# Substitutions in a minibinder against a nucleotidyltransferase domain-containing protein

The target is a bacterial nucleotidyltransferase domain-containing protein, possibly a single domain of it.

Target sequence: MDTRSIVDALRGYFESRPDGIVCAWLFGSVARGSARPDSDVDVAVLLDREPPETLEGSAAAMAGDVEAAIGRPVDLVVLNRAPVDLIHRVLRDGVLLVERDRNARVRFEVRARNEFFDLKPHLDRYRRAAERAHGRP

Starting binder sequence: PDEEKIKIIIEEAKKLGIEVSEEEAKEILNLIRELGIDVESMSEEYFRKWLKMNLPLVYEMWEHNR

The predicted pose of the binder on its target:
Amino acid sequence: MDTRSIVDALRGYFESRPDGIVCAWLFGSVARGSARPDSDVDVAVLLDREPPETLEGSAAAMAGDVEAAIGRPVDLVVLNRAPVDLIHRVLRDGVLLVERDRNARVRFEVRARNEFFDLKPHLDRYRRAAERAHGRP
Amino acid sequence: PDEEKIKIIIEEAKKLGIEVSEEEAKEILNLIRELGIDVESMSEEYFRKWLKMNLPLVYEMWEHNR
């Protein structure tokens, strides 16, 4: 499976598609180049407004639209309220597909990375007793 | 103090192939603070590590806004 071809198809979709998206990424096995031919295409989106109550219906509808546009199964997640672990995986592996608001994207990414730094030393403490960045010498 | 942090920003930017003046580095430092990053509590070593990870993003935002 060719990651570049999937990226190109996704970029084409998002370039012609609707308001409300700050940015979107391809992530997961496809982005890493390790996908099987039948793997779902993992897509993450950051919205310009946090949906007030549920994201499930919006994510499912958007996933369906993307699937129809690219002819491949899509697993879509909304990052606005996602767990920090999921956000980290997206930012680690992610290929940026579209960017509609650079300030919002950068603020999100920097904030997420800073939170992950604080959490990562905490997780390492379970294994290696590492400290948060603020507690380092 | 701000002067030391400004020097560090210039040094780390240069390692990334980015040339910034002292005034530009001061603006970048202010932008980092506006992003909610507590640079005051960081050691120099941690601040350099943080910059290696985040300065390309911060620089993108700074360029976009100037």
């Amino acid at each position: 499976m060719d990651t570049r071809s999937i990226v190109d198809a996704l970029r084409g979709y998002f370039e012609s598609r609707p308001d409300g998206i700050v940015c979107a990424w391809l992530f997961g096995s496809v982005a890493r180049g390790s996908a099987r031919p039948d793997s779902d295409v993992d897509v993450a989106v950051l919205l310009d407004r946090e949906p007030p109550e549920t994201l499930e219906g919006s994510a499912a509808a958007m996933a369906g639209d993307v699937e129809a546009a690219i002819g491949r199964p899509v697993d879509l997640v909304v990052l606005n309220r996602a767990p920090v672990d999921l956000i980290h995986r997206v930012l680690r592996d992610g290929v940026l597909l579209v960017e509609r608001d650079r300030n919002a994207r950068v603020r999100f990414e920097v904030r997420a990375r800073n939170e992950f730094f604080d959490l990562k030393p905490h997780l390492d403490r379970y294994r290696r007793a590492a400290e948060r960045a603020h507690g380092r010498p | 103090p701000d002067e030391e942090k400004i020097k560090i920003i210039i040094e780390e930017a240069k390692k990334l192939g980015i040339e910034v003046s002292e005034e530009e580095a001061k603006e970048i430092l202010n932008l980092i603070r506006e992003l909610g990053i507590d640079v005051e509590s960081m050691s120099e070593e941690y601040f350099r590590k943080w910059l290696k990870m985040n300065l390309p993003l911060v620089y993108e935002m700074w360029e976009h806004n100037r």

All structures and binding effects described here are computed predictions that only experiments could confirm.

## The helices facing target Val106 and Val110

The first design carries Leu57Tyr, in the binder's third helix, and is predicted to bind far more weakly than its parent, the starting sequence. Binder Leu57 rests against target Val106, Glu109, Val110 and Arg113, whereas the tyrosine variant cannot be placed reliably on the target. The aromatic ring is probably too bulky for this site, and the parent is retained.

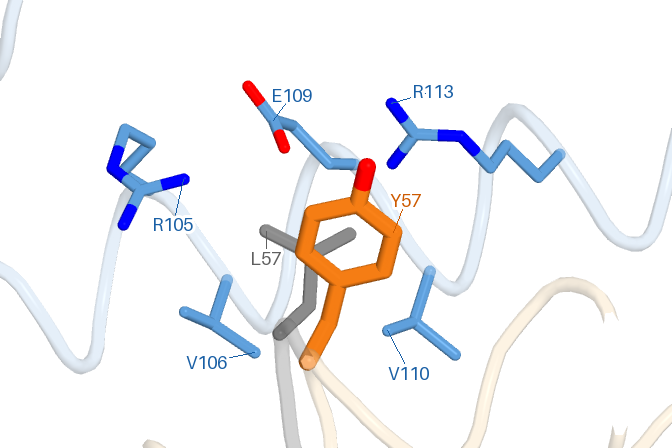
Leu57Tyr, with the old side chain in gray, the new one in orange, and target residues including Val106, Glu109, Val110 and Arg113 in blue. Only one of the repeated predictions is pictured each time, with dashes for its possible hydrogen bonds; the description keeps to bonds found in a majority of the models.

Leu35Trp, in the second helix, also gives much weaker predicted binding. The leucine lies against target Arg107 and Val110, and with tryptophan no dependable complex emerges. Since both side chains are hydrophobic, size or shape is the likelier difficulty.

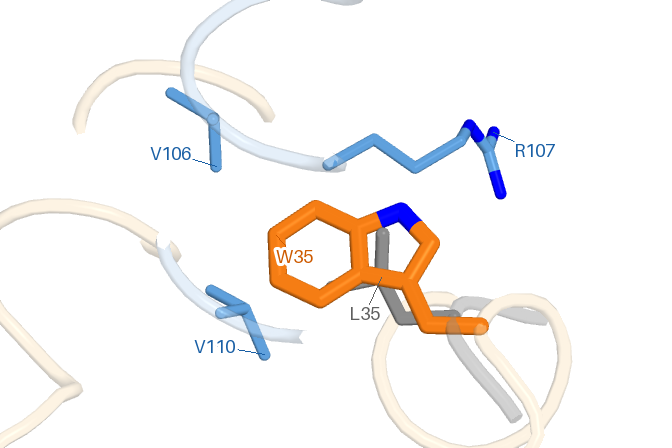
Leu35Trp overlaid on the parent's pose, beside target Val106, Arg107 and Val110.

With Leu57Ser, the design is predicted to bind more tightly. Serine keeps the contact with target Val106, gives up that with Val110, and hydrogen-bonds to Glu109 and Arg113, which leucine merely rested against. A small hydroxyl-bearing residue appears to suit these charged neighbours, even though the backbone hydrogen bond between binder Met53 and target Arg113 is lost. This design becomes the parent.

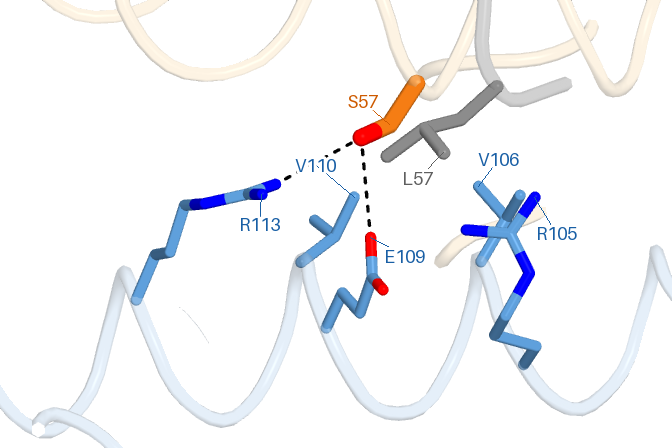
Leu57Ser among target Arg105, Val106, Glu109, Val110 and Arg113.

Val58Leu, at the next position in the third helix, weakens predicted binding. The binder's valine only grazes target Val106 and Val110, while leucine makes fuller contact with Val110. That gain does not explain the result, although the larger side chain may be harder to accommodate.

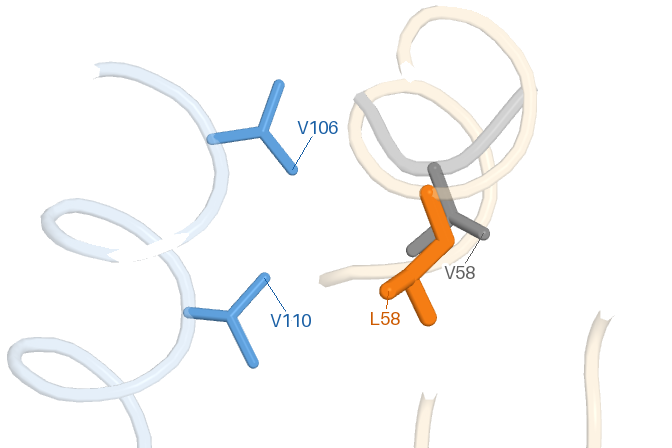
Val58Leu opposite target Val106 and Val110.

The Val58Lys design is predicted to bind far more weakly than the parent. Valine's light contact gives way to an uncertain binding arrangement. Lysine would bring a long, charged side chain toward target Val106 and Val110, which cannot compensate for its loss of water, so both length and charge may count against it.

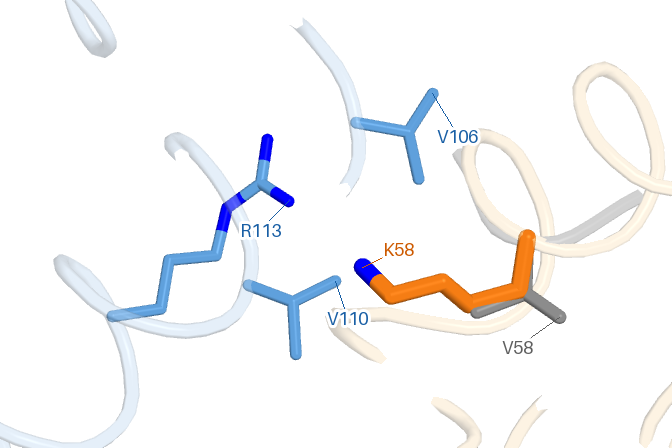
Val58Lys superimposed on the parent's pose, near target Val106, Val110 and Arg113.

## The surface from target Arg102 to Arg107

Met61Glu, farther along the third helix, sharply lowers predicted affinity. The methionine lies across target Asn103 and Val106, but the glutamate variant has no well-defined placement. Although the target has arginines nearby, this position seems to need a nonpolar surface that a carboxylate cannot supply.

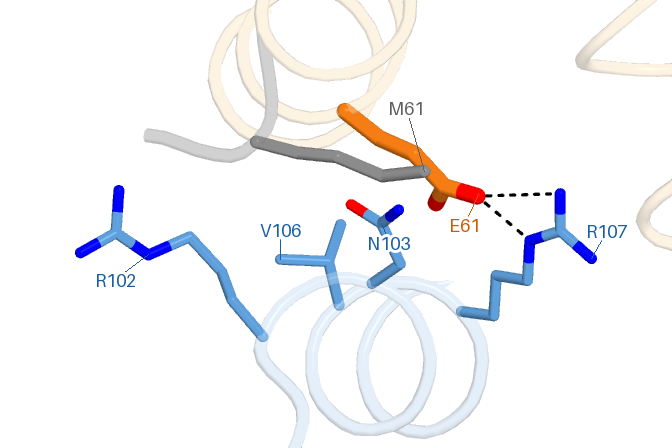
Met61Glu with target Arg102, Asn103, Val106 and Arg107.

Leu35Asp + Met53Leu alters the second and third helices together, and the design is predicted to bind much more weakly. Binder Asp35 stays against target Arg107 and adds a salt bridge to it, while binder residue 53 moves from target Phe117 to Leu119. The whole binder shifts: its Tyr46 and Glu60 gain contact with target Leu119 and Arg102, respectively, while its Ile37 and Ser57 lose contact with target Val110 and Val106. The salt bridge apparently cannot offset this rearrangement, which cannot be assigned to either substitution alone.

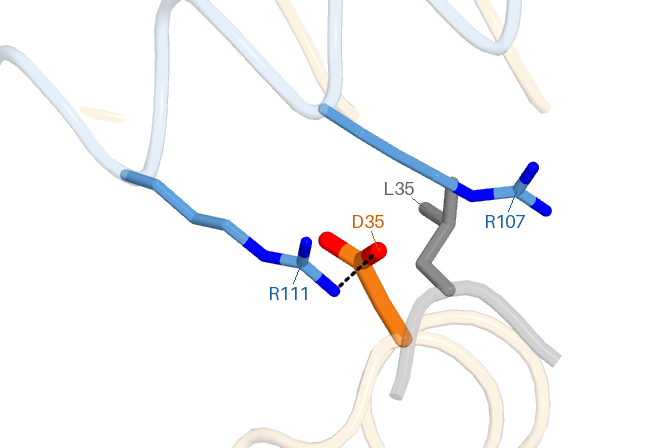
Leu35Asp beside target Arg107 and Arg111.

Far weaker binding is also predicted for Glu60Asp + His64Asp, toward the end of the third helix. Binder Asp60 keeps the salt bridge to target Arg105 and avoids glutamate's close approach to the like-charged target Glu99. Binder Asp64 touches target Arg102, as the histidine did. These contacts offer no clear reason for so large a loss.

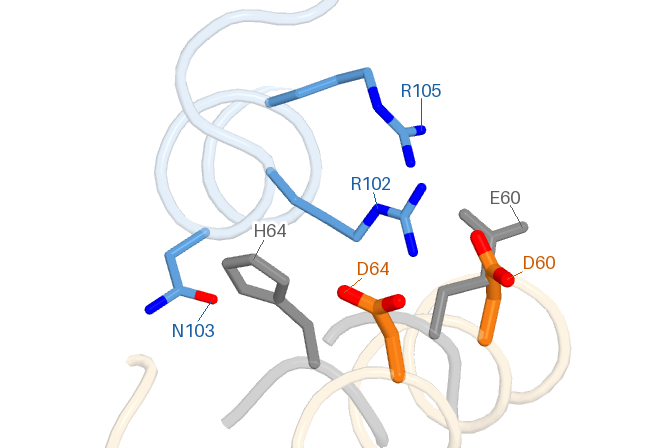
Glu60Asp + His64Asp with target Arg102, Asn103 and Arg105.

The Met61Ala design is predicted to bind far more weakly. Alanine removes most of the side chain that covered target Asn103 and Val106, and the complex can no longer be modelled with confidence. Together with the glutamate result, this suggests that binder position 61 needs both reach and nonpolar character.

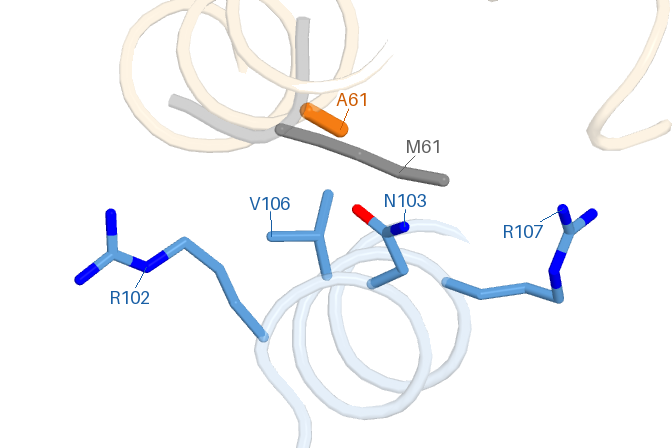
Met61Ala facing target Arg102, Asn103, Val106 and Arg107.

Combining a loop and a helix substitution, Ser41Asn + Glu60Arg greatly weakens predicted binding. In the parent, Ser41 has no persistent partner and Glu60 pairs with target Arg105, whereas the variant finds no convincing position on the target. Repulsion between binder Arg60 and the target's arginines is plausible, but this design does not separate the two substitutions.

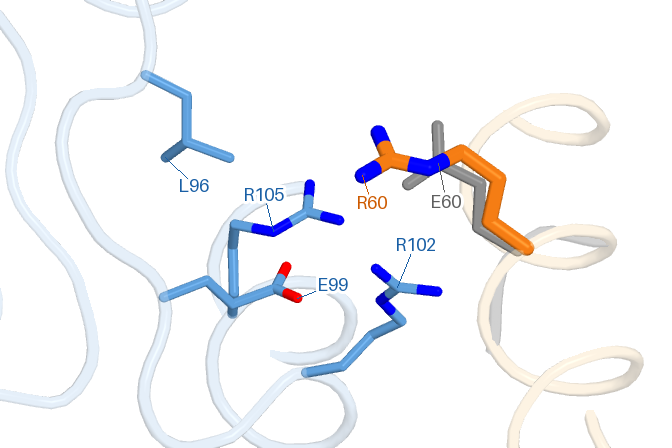
Glu60Arg overlaid on the parent's pose, with target Leu96, Glu99, Arg102 and Arg105.

## The binder loop and the surface around target Arg113 and Asn114

Ser41Tyr, in the loop between the second and third helices, leaves predicted binding about the same. Tyrosine reaches target Tyr126, where serine made no lasting contact, but binder Trp50 loses its contact with target Val110. The gain and loss may cancel, and the parent still carries only Leu57Ser.

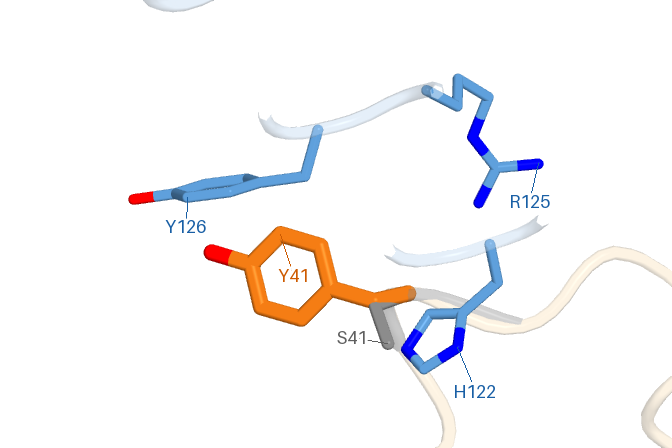
Ser41Tyr, with the parent laid onto the new pose, near target His122, Arg125 and Tyr126.

Ile37Gln, in the same loop, yields a design predicted to bind more tightly. Isoleucine's nonpolar contact with target Val110 is replaced by a hydrogen bond to target Asn114. The glutamine amide can both donate and accept hydrogen bonds, which probably makes it a good partner for the asparagine. Ile37Gln joins Leu57Ser in the parent.

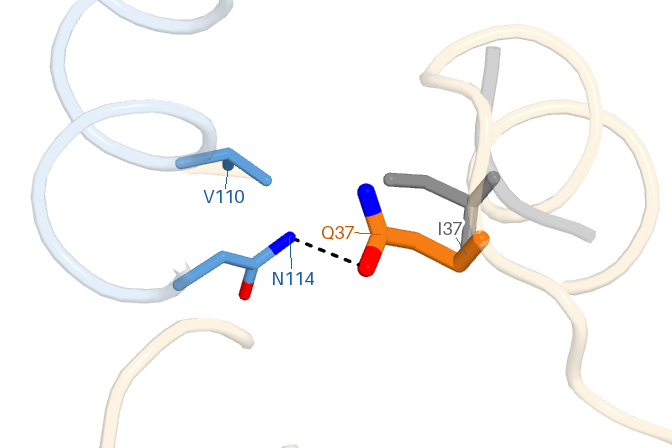
Ile37Gln beside target Val110 and Asn114.

With Ser57Glu, predicted binding becomes much weaker. Glutamate still touches target Val106 and forms a salt bridge with Arg113, but it replaces serine's hydrogen bond to target Glu109 with a close approach of negative charges. Repulsion and added bulk probably outweigh the salt bridge, consistent with serine also faring better than leucine and tyrosine here.

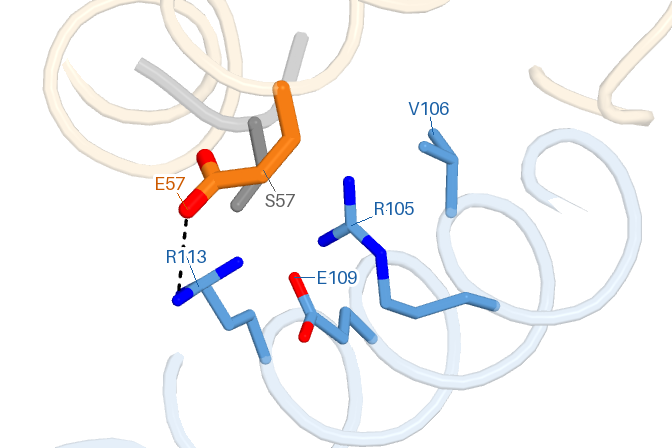
Ser57Glu among target Arg105, Val106, Glu109 and Arg113.

The design with Val39Tyr + Pro56Lys, in the loop and third helix respectively, is predicted to bind more tightly. Neither position holds a consistent contact with the target before or after. Elsewhere, binder Met53 regains its backbone hydrogen bond with target Arg113, and binder Glu60 no longer sits close to target Glu99. Proline lacks the backbone amide hydrogen used in a regular helix, so its removal may let the helix settle differently, but the tyrosine could also be responsible. Both substitutions pass into the parent.

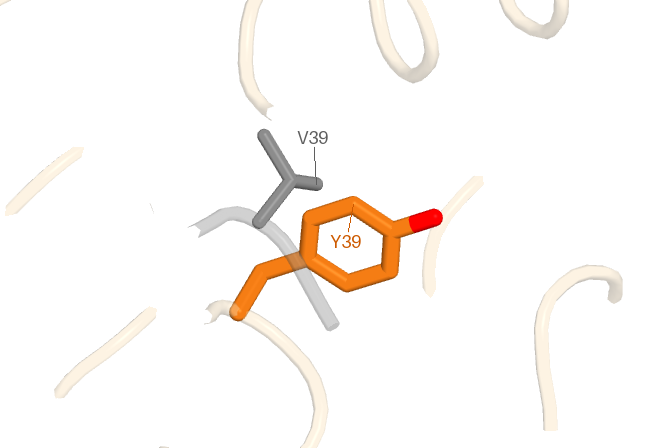
Val39Tyr, with no target residue near enough to be shown.

## The target's Arg102 and Arg105 patch and the binder's periphery

Glu60Leu lowers predicted affinity relative to this new parent. Binder Glu60 makes a salt bridge with target Arg105 and a backbone hydrogen bond with target Arg102, whereas leucine only brushes Arg102. The loss of these polar interactions is the likely cost.

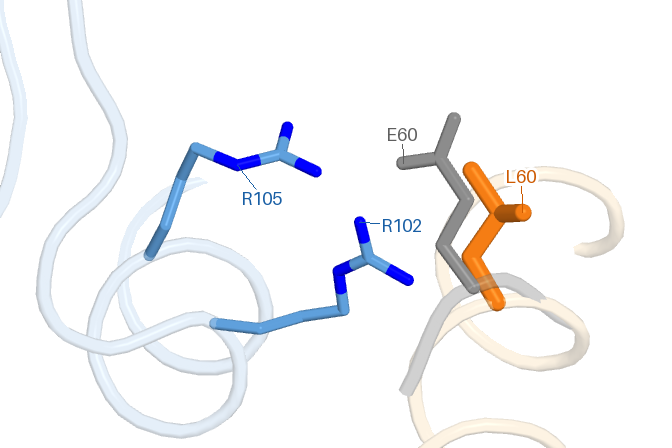
Glu60Leu beside target Arg102 and Arg105.

Carrying His64Asp as its only new substitution, the binder is predicted to bind more weakly. Both side chains lie against target Arg102, and aspartate gains no salt bridge despite its charge. The histidine ring may simply offer the arginine a broader surface. The loss is smaller than with Glu60Asp + His64Asp, hinting that shortening binder Glu60 has its own cost, though the parents differ.

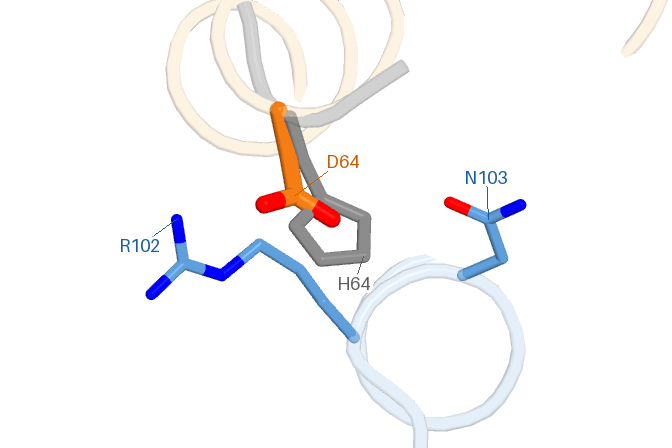
His64Asp next to target Arg102 and Asn103.

Ser41Asn alone is predicted to bind about as tightly as the parent and is not carried forward. Neither serine nor asparagine engages the target consistently from this loop position. This points to Glu60Arg as the probable source of the loss in Ser41Asn + Glu60Arg, again allowing for the different parent.

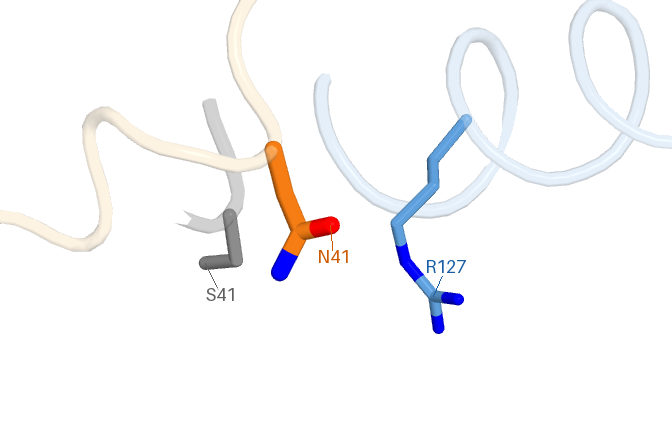
Ser41Asn with target Arg127.

Glu45Lys + Glu60Lys reverses two charges on the third helix, and the design is predicted to bind far more weakly. Binder position 45 has no regular target partner in either form. Binder Lys60 loses the salt bridge to target Arg105 and the backbone hydrogen bond with target Arg102, keeping only a glancing contact with the latter. A positive charge beside these arginines is a reasonable explanation, although a contribution from Glu45Lys cannot be excluded.

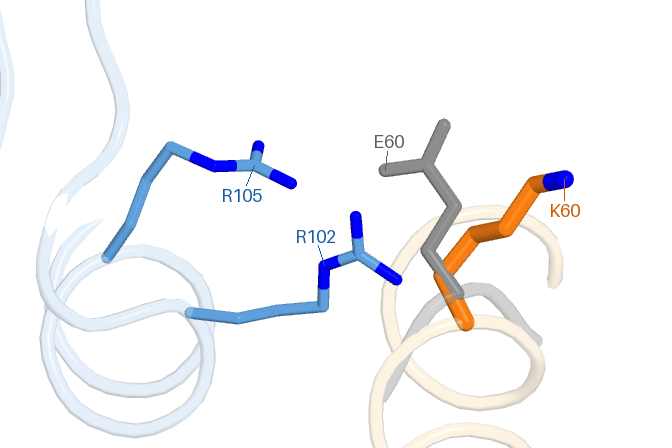
Glu60Lys facing target Arg102 and Arg105.

## The interface as a whole

The best design carries Ile37Gln + Val39Tyr + Pro56Lys + Leu57Ser. It is predicted to bind far more tightly than the starting binder, and its interface is modelled with confidence.

Final binder sequence: PDEEKIKIIIEEAKKLGIEVSEEEAKEILNLIRELGQDYESMSEEYFRKWLKMNLKSVYEMWEHNR

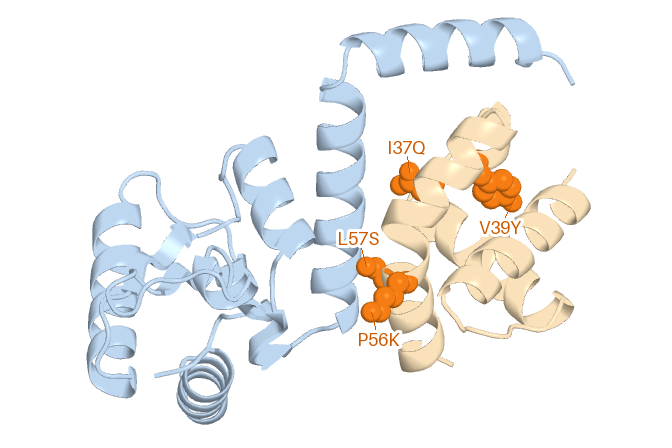
The final complex, with the target in pale blue, the binder in pale orange, and the side chains that differ from the start as orange spheres.

The predictions favor a binder that covers the nonpolar parts of the target's helical surface while hydrogen-bonding to the polar residues between them. Binder position 57 does best with a small polar residue, serine, that can engage both target Glu109 and Arg113. At binder position 37, a glutamine amide directed at target Asn114 is preferred to isoleucine. Among the binder's nonpolar residues, the predictions favor keeping Leu35 against target Arg107, the compact Val58, and the long Met61 over target Asn103 and Val106. At the basic patch, they favor binder Glu60 paired with target Arg105 and binder His64 against target Arg102.

The modelled interface is completed by binder Tyr46, Lys49 and Met53 around target Phe117, and by hydrogen bonds from binder Trp50 to target Asn114, binder Met53 and Asn54 to target Arg113, and binder Asn65 to target Asn103. None of these positions is varied alone, so their preferences remain open. Away from direct contact, binder Tyr39 and Lys56 are favored as a pair, while position 41 tolerates both replacements tried.

The predictions disfavor larger side chains at binder positions 35, 57 and 58, a short or acidic residue at 61, an acid at 57 or 64, and the loss or reversal of the negative charge at 60. An added contact or salt bridge does not by itself improve predicted binding, particularly when it comes with a shifted binder or a like charge nearby.